The target is a putative death-on-curing family protein from Magnetofaba australis: MIQWVDRADIVQRMHALLLERDGGAPGLRSEESLKAALARPHNLYEYAQADLFHLAAAYLFALTKTHHPFIDGNKRIGFAVALVFLARNGWNLDVTERDAEQAVLRVASGEMDEEALATWIQAGCVERSETA

The starting design is a 93-residue minibinder: NKKREKLLKAAKKAVEKLKKKKYKNLSKEERKEILSSFMNFFSYVPEELKKGKGKEAKKEGKEILKEIKDKDFQGPFLKRILFVGIVLIFILP

A model of the two together, with the target as the first chain:
């Protein structure tokens, strides 16, 4: 069963935590845009049977590129929500800080589409094992 | 609960590795093993809380997060682990 990151209040708390850590201007530009961004992975799953990597890409892309619901930190929250979603569903996105920054910048610039992002995410994921 | 004990043991072992080696001296494979150990335990906590269990696991998770915050062993790698751990244990539930 898929473990979603689909509550707007939780994502707002994650965003606040990121700003506290890294700085930036607070504020939600549009709660409706945030809810729309969080609805996209559910719609993609319901109608297209998307896998976890496409669902993670949908979160990142929707928050970073499509809707950008916050005043500041849409790139950071987009990556963070995707990361937490994958972690909840048994996958660790094991990429360097530099690689993650570059991928998010390419998404924001339009250089990387949602399908290419899903491929990049899948390539960086390691399935969690019980053995350490 | 044997699953909780196994996951906690792996997380504690990861903490001990961080105490013995600075972040910069960890191999790529050591970093992956440490990441897996922490994430396995941190992901377990919210699942137990959903079932009306998991108070002991949450307390243990808080202790592990505190150990990771030791600045002698902190780096960009640990910032990501700390963020995800805090979200899984305290924000998502």
């Amino acid at each position: 069963m898929i473990q979603w990151v689909d509550r707007a209040d939780i994502v707002q708390r994650m965003h606040a935590l990121l700003l506290e850590r890294d700085g930036g201007a607070p504020g939600l530009r549009s709660e409706e845009s945030l809810k729309a961004a969080l609805a996209r992975p559910h719609n993609l799953y319901e109608y297209a049977q998307a896998d976890l990597f496409h669902l993670a890409a949908a979160y990142l892309f929707a928050l970073t590129k499509t809707h950008h619901p916050f005043i500041d930190g849409n790139k950071r929250i987009g990556f963070a929500v995707a990361l937490v979603f994958l972690a909840r569903n048994g996958w660790n996105l094991d990429v360097t800080e530099r690689d993650a920054e570059q991928a998010v910048l390419r998404v924001a610039s339009g250089e990387m589409d949602e399908e290419a992002l899903a491929t990049w995410i899948q390539a960086g994921c390691v399935e969690r094992s019980e053995t350490a | 609960n044997k699953k909780r004990e196994k996951l906690l043991k792996a997380a504690k072992k990861a903490v001990e590795k961080l105490k013995k080696k600075k972040y910069k001296n960890l191999s790529k494979e050591e970093r992956k093993e440490i990441l897996s150990s922490f994430m396995n335990f941190f992901s377990y906590v919210p699942e137990e809380l959903k079932k009306g269990k998991g108070k002991e696991a949450k307390k243990e998770g808080k202790e592990i997060l505190k150990e990771i915050k030791d600045k002698d062993f902190q780096g960009p790698f640990l910032k990501r682990i700390l963020f995800v751990g805090i979200v899984l244990i305290f924000i998502l539930p």

The site has two parts. The binder's fourth helix lies against a largely hydrophobic helical surface that includes the target's Met14, Leu17, Leu18, Leu83 and Val84, bordered by charged residues such as Arg21 and Glu97. The binder's second helix meets a more polar stretch around the target's Asn92, Asp94, Arg128 and Ser129.

Every structure and outcome here comes from computational prediction, with nothing measured. Each variant is built on and compared with the reference, the best design so far, which at first is the starting design.

## Positions 40, 47 and 50

After N40W/E47N/K50Y, how well does this binder bind? Much less well, the prediction says.

The binder's Trp40 keeps Asn40's contacts with the target's Arg128 and Ser129 backbone. Asn47 gives up a faint touch on the target's Arg88, and Tyr50 loses Lys50's hydrogen bond to the target's Gln3. These modest changes do not clearly explain so large a drop.

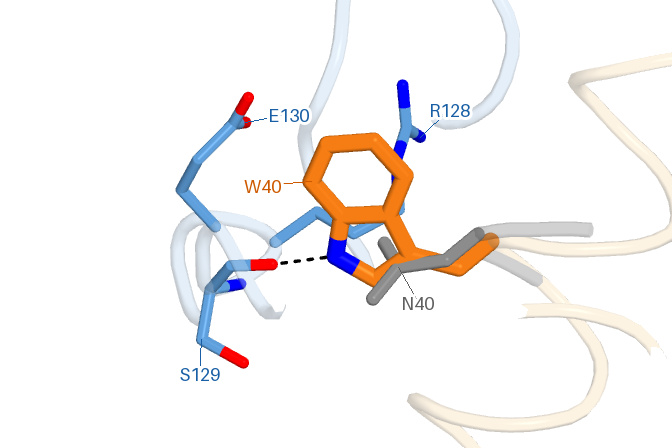
N40W near the target's Arg128, Ser129 and Glu130, with the old side chain in gray, the new one in orange and target residues in blue. In every panel, a dashed line is a polar contact in that particular model; only those that persist from model to model count as bonds in the text.

## Positions 35, 79 and 86

How does L35K/K79Q/I86R affect the thermodynamic favourability of binding? Predicted favourability falls sharply.

The binder's Lys35 gains a salt bridge to the target's Asp94 but leaves Asn92, and Gln79 makes a backbone hydrogen bond with the target's Arg21. Arg86 only grazes the target's Leu17, where Ile86 rested, and the binder's Asn40 loses its hydrogen bond. The new polar contacts may not repay the lost packing.

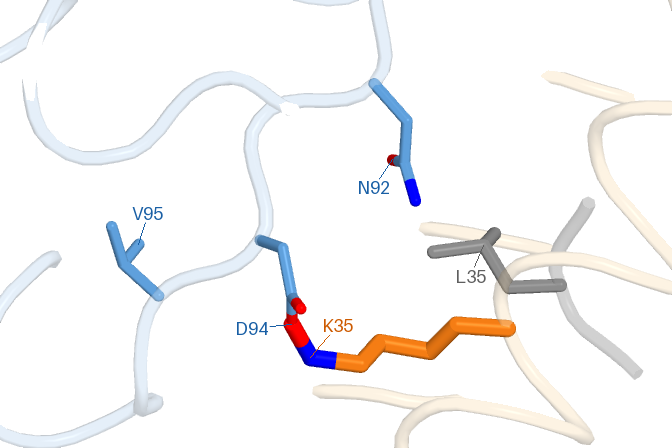
L35K beside the target's Asn92, Asp94 and Val95.

## Position 32

Is K32E affinity-enhancing, affinity-reducing or neutral? It is predicted to be strongly affinity-reducing.

The binder's Lys32 lies against the target's Asp94, and with glutamate there the model finds no reliable placement for the binder. Repulsion between neighbouring carboxylates is a plausible cause.

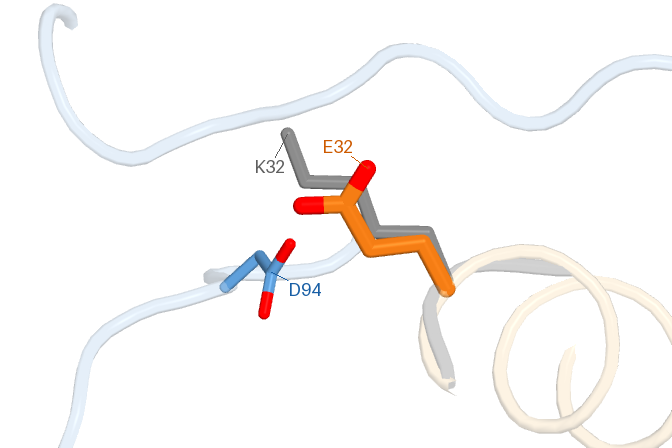
K32E laid onto the reference pose, beside the target's Asp94.

## Positions 35, 47 and 50

What is the binding consequence of L35I/E47K/K50E? Predicted binding is essentially unaltered.

The binder's Ile35 only brushes the target's Asn92, where Leu35 met both Asn92 and Asp94. Neither Lys47 nor Glu50 holds a target contact, which suggests that the hydrogen bond from position 50 to the target's Gln3 is dispensable.

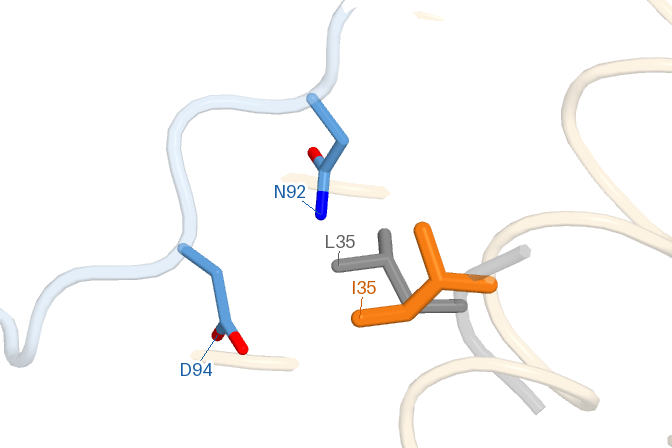
L35I beside the target's Asn92 and Asp94.

## Position 79

In what direction, if any, would K79R move binding? It is expected to stay about where it is.

The binder's Lys79 hardly reaches the target's Arg21. Arg79 lies against it, makes a backbone hydrogen bond with it and forms a salt bridge to the target's Asp22. The closeness of like charges may offset those gains, and the reference keeps lysine.

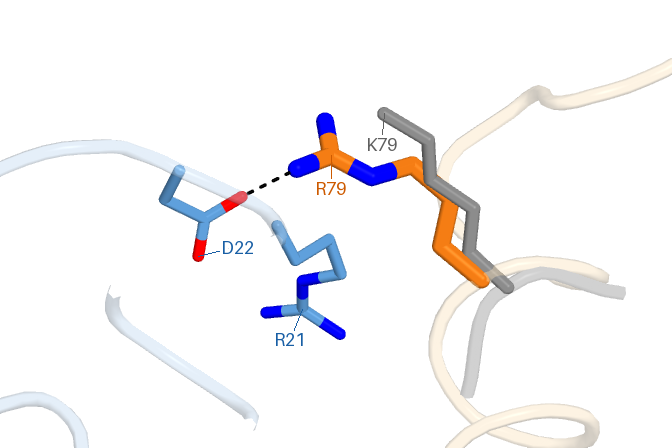
K79R with the target's Arg21 and Asp22.

## Position 40

Does N40Q raise, lower or preserve binding? It roughly preserves it in the model.

The binder's longer Gln40 rests against the target's Arg128 and Ser129 but loses Asn40's hydrogen bond to the Ser129 backbone. Either the added contact compensates or that bond contributes little.

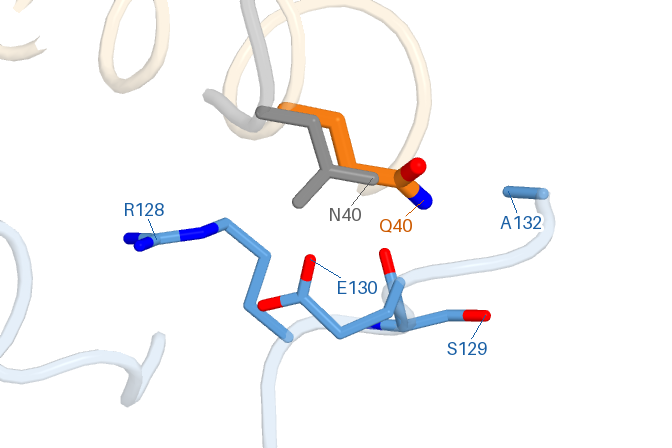
N40Q among the target's Arg128, Ser129, Glu130 and Ala132.

## Position 88

How well does the binder bind after L88A? Probably far less well than before.

The binder's Leu88 makes only a glancing contact with the target's Arg88, and alanine makes none. Elsewhere, the binder's Phe90 and Ile91 gain contacts with the target's Arg13 and Met14 respectively, while its Arg80 loses a salt bridge to the target's Glu97. Leucine may matter mainly by supporting the position of its helix.

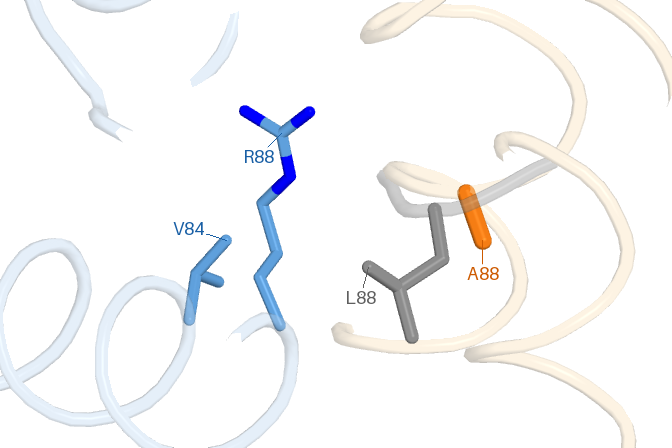
L88A near the target's Val84 and Arg88.

## Positions 6, 39 and 83

What does K6N/M39H/F83Y do to the favourability of binding? It lowers the computed favourability steeply.

The binder's Phe83 nestles among the target's Met14, Leu17, Leu18 and Ala80. Tyr83 trades Met14 and Ala80 for Arg21, perhaps because its hydroxyl suits that greasy hollow poorly. His39 adds a hydrogen bond to the target's Asn92 and a contact with its Leu83, while Asn6 loses a light touch on the target's Glu130. No one substitution can be assigned the loss.

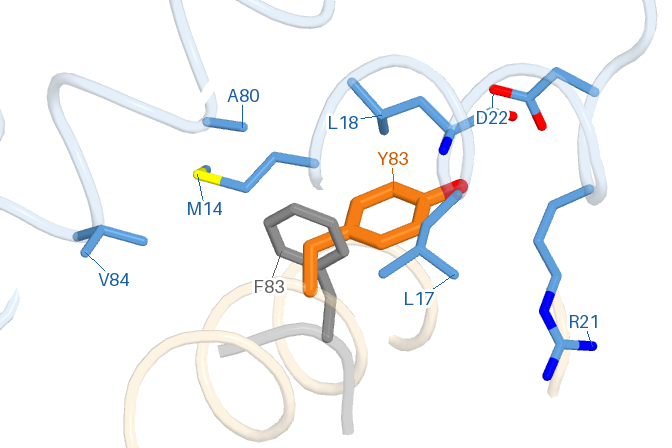
F83Y with the target's Met14, Leu17, Leu18, Arg21 and Ala80.

## Positions 6, 80 and 83

Does K6R/R80F/F83H enhance affinity, reduce it or leave it alone? The model classes it as affinity-reducing.

The binder shifts on the target. Its Phe80 gains broad contact, including the target's Leu18, Phe79 and Ala80, but gives up Arg80's links to Val95 and Glu97. His83 reaches only the target's Leu18 and Arg21, again suggesting that a polar ring fits less well. The binder's Arg6 bonds to the target's Glu130 backbone, while its second helix loses contacts.

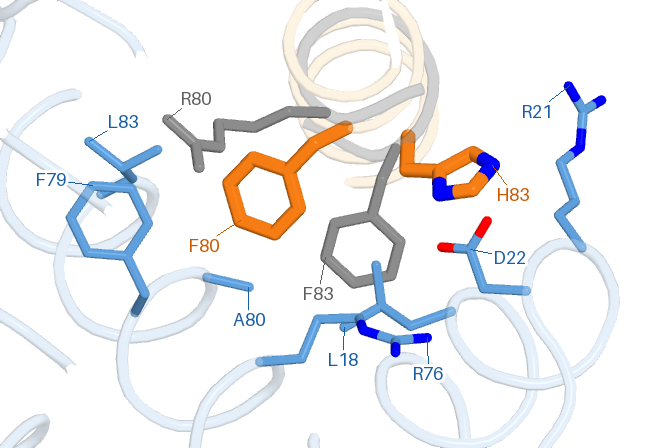
R80F and F83H near the target's Leu18, Arg21, Phe79, Ala80 and Leu83, with the old binder laid onto the new pose.

## Positions 38, 75 and 76

What does F38L/G75E/P76E mean for binding? Predicted binding is greatly reduced.

The model cannot settle on a bound arrangement. Of the binder residues replaced, only Pro76 touches the target, at Glu97, so a glutamate there could be repelled. Losing Phe38 or the flexible Gly75 might also disturb the binder's own fold.

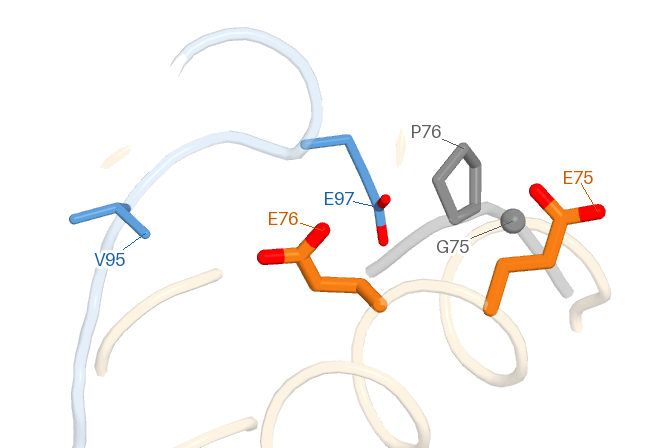
P76E and G75E laid onto the reference pose, near the target's Val95 and Glu97.

## Position 39

Which way, if any, does M39F move binding? Upward, by prediction, and this variant becomes the reference.

The binder's Phe39 keeps Met39's contact with the target's Asn92 and adds Arg128, plausibly because a flat ring offers arginine a broad surface. Along the same helix, Arg31 gains a salt bridge to the target's Asp94, Lys32 meets the target's Val126, and Ser36 bonds to the target's Ser129 backbone. The binder's Lys50 loses its hydrogen bond to Gln3.

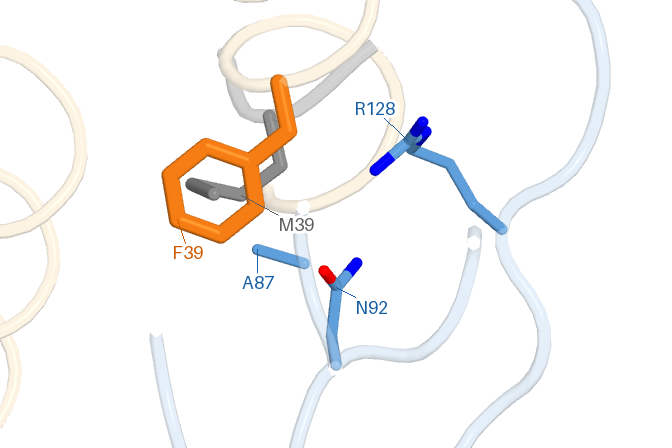
M39F with the target's Ala87, Asn92 and Arg128.

## Position 91

Does I91K raise, lower or preserve binding? It is predicted to lower it greatly.

The binder's Ile91 sits against the target's Ile10 and Arg13, with a backbone hydrogen bond to the latter. Lys91 abandons both for the target's Leu17, which the binder's Ile86 no longer contacts. This spot seems to prefer a hydrophobic side chain, and the positive Arg13 may also repel lysine.

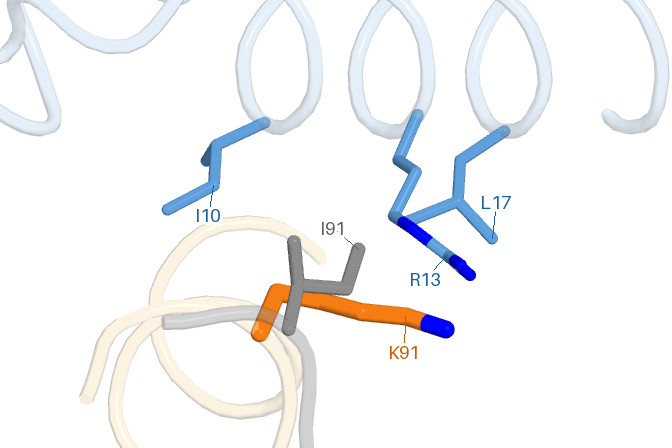
I91K with the target's Ile10, Arg13 and Leu17.

## Positions 43, 80 and 91

After S43M/R80L/I91Q, how well does the binder bind? Probably much less well.

No dependable pose emerges. The substitutions remove the binder's Ser43, which skims the target's Arg128, its Arg80, which bonds to the backbone of the target's Val95 and Thr96, and its Ile91. Another polar residue at 91 is a reasonable suspect, though the causes cannot be separated.

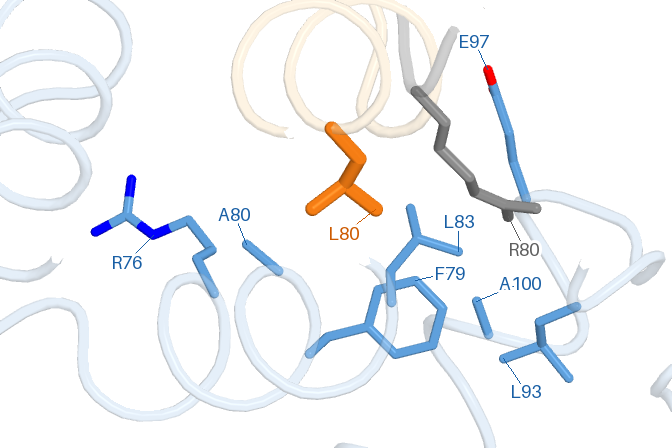
R80L near the target's Phe79, Ala80, Leu83 and Glu97.

## Positions 46, 79 and 80

How is the favourability of binding affected by P46L/K79R/R80N? It goes up in the prediction, and all three substitutions enter the reference.

The binder's Arg79 now forms salt bridges to the target's Asp22 and Glu97. Asn80 keeps only the target's Leu83 from Arg80's contacts, Leu46 lightly touches the target's Arg88, and the binder's Ile91 gains the target's Met14. K79R alone was neutral earlier, so shortening its neighbour may free it to reach Glu97, but no variant isolates that effect.

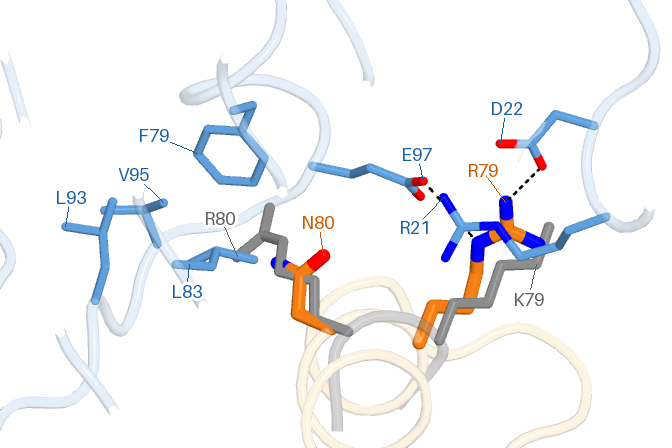
R80N and K79R near the target's Arg21, Asp22, Leu83 and Glu97.

## Position 87

Is V87L affinity-enhancing, affinity-reducing or neutral? Strongly affinity-reducing, according to the model.

The binder's Val87 fits against the target's Met14 and Val84. With leucine, the complex can no longer be modelled with confidence. Both side chains are hydrophobic, so size or branching is the likely problem.

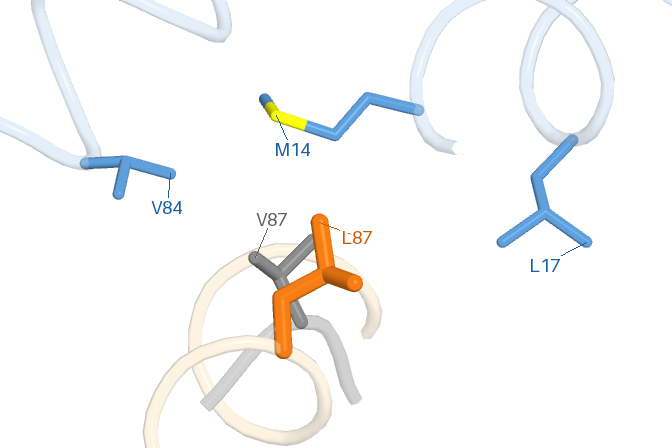
V87L with the target's Met14, Leu17 and Val84.

## Positions 1, 24 and 71

What is the binding consequence of N1S/K24E/K71L? Predicted binding is enhanced, and the reference takes on all three substitutions.

None of these binder positions holds a target contact before or after. The binder's Leu35 newly meets the target's Val126, but the contacts leave the gain largely unexplained.

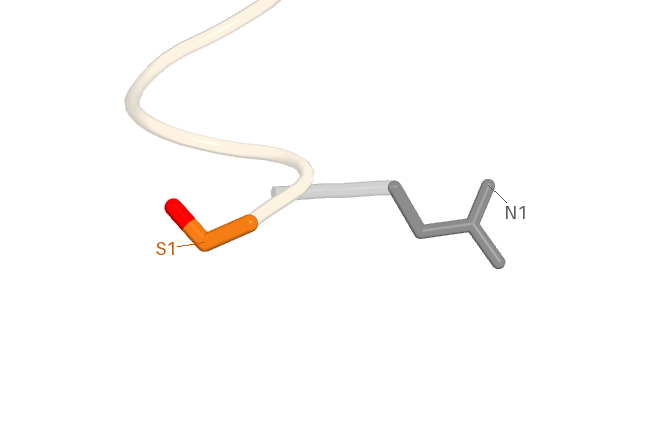
N1S with the old binder laid onto the new pose, and no target residue close enough to draw.

## Positions 7, 35 and 87

In what direction, if any, would L7N/L35H/V87F move binding? Far downward, as computed.

The binder's Asn7 loses Leu7's contact with the target's Thr131, and His35 loses the target's Val126. Phe87 adds the target's Ile10 to Met14 and Val84, but the pose shifts, and the binder's Tyr23 and Ser36 lose their links to the target's Asp94 and Ser129. The bulky ring may be levering the binder out of place.

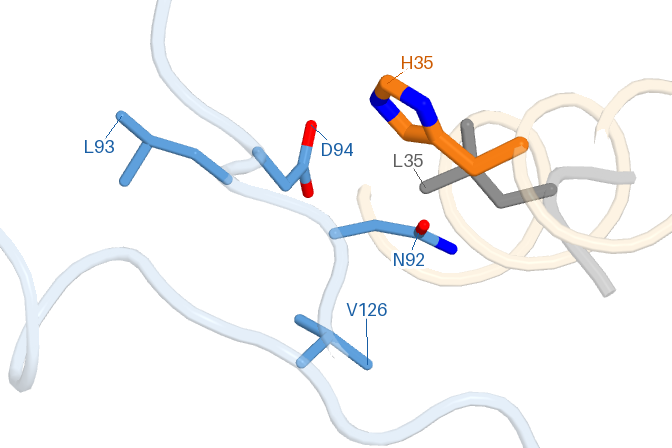
L35H near the target's Asn92, Asp94 and Val126.

## Position 87 on the updated reference

Does V87L raise, lower or preserve binding in this background? It lowers predicted binding substantially.

This time the binder's Leu87 is modelled against the target's Met14 and Val84, as valine is. Far away, however, the binder's Lys6 and Leu7 leave the target's Thr131, and its Tyr23 leaves Asp94. A slightly larger side chain apparently unsettles the wider interface.

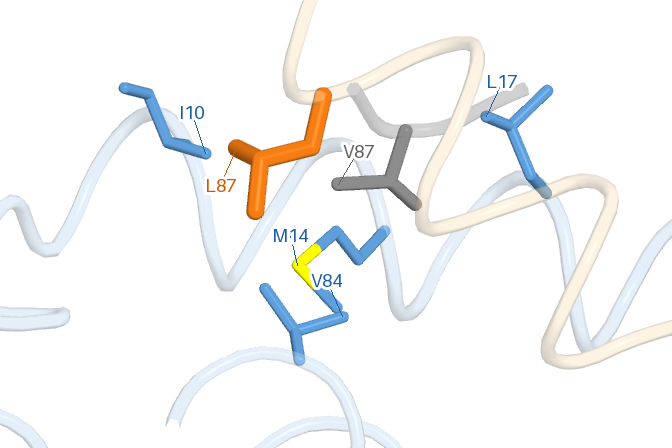
V87L among the target's Ile10, Met14, Leu17 and Val84.

## Positions 35, 39 and 87

How well does the binder bind after L35M/F39M/V87E? Probably far less well than before.

The binder's Glu87 leaves the target's Met14 and Val84 for a salt bridge with Arg21, and the pose shifts. Met35 keeps only the target's Asn92, Met39 moves toward the target's Ala87, Gly90 and Trp91, and the binder's first helix loses its hold on the target's tail. A charge at 87 probably suits the hydrophobic patch poorly, though the other substitutions may contribute.

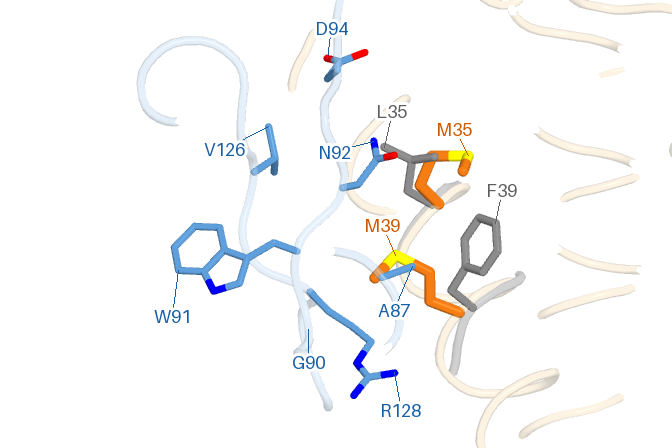
F39M and L35M near the target's Ala87, Trp91, Asn92, Asp94 and Arg128.

## What this target wants

The best design carries N1S/K24E/M39F/P46L/K71L/K79R/R80N and is predicted to bind far better than the start, with a confidently modelled interface: SKKREKLLKAAKKAVEKLKKKKYENLSKEERKEILSSFFNFFSYVLEELKKGKGKEAKKEGKEILKEIKDLDFQGPFLRNILFVGIVLIFILP

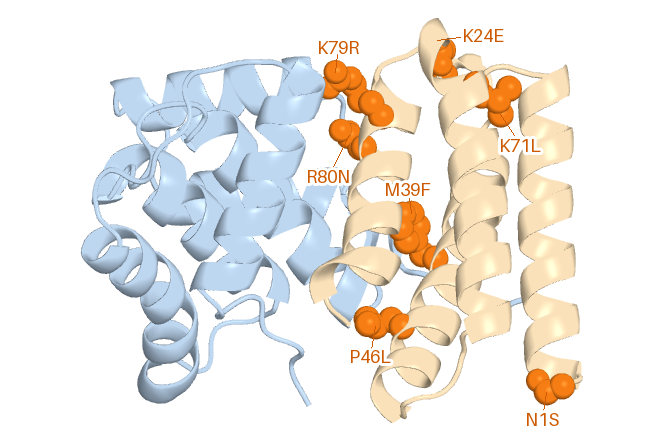
The final complex, with the target in pale blue, the binder in pale orange and side chains that differ from the start as orange spheres.

The predictions favor a closely fitted hydrophobic face on the binder's fourth helix. That means valine at 87 against the target's Met14 and Val84, isoleucine at 91 by the target's Ile10 and Arg13, and a supporting leucine at 88. Phe83 and Ile86 also look worth keeping, though they were only replaced alongside other residues. At the edge of this face, the binder's Arg79 reaches the target's Asp22 and Glu97, and is favored in combination with Asn80 and Leu46.

On the binder's second helix, the predictions favor phenylalanine at 39 against the target's Asn92 and Arg128, leucine or perhaps isoleucine at 35, an amide at 40, and positive residues at 31 and 32 near the target's Asp94. They argue against an acid at 32, extra bulk at 87, polar residues in the hydrophobic face, and trading established packing for a new salt bridge.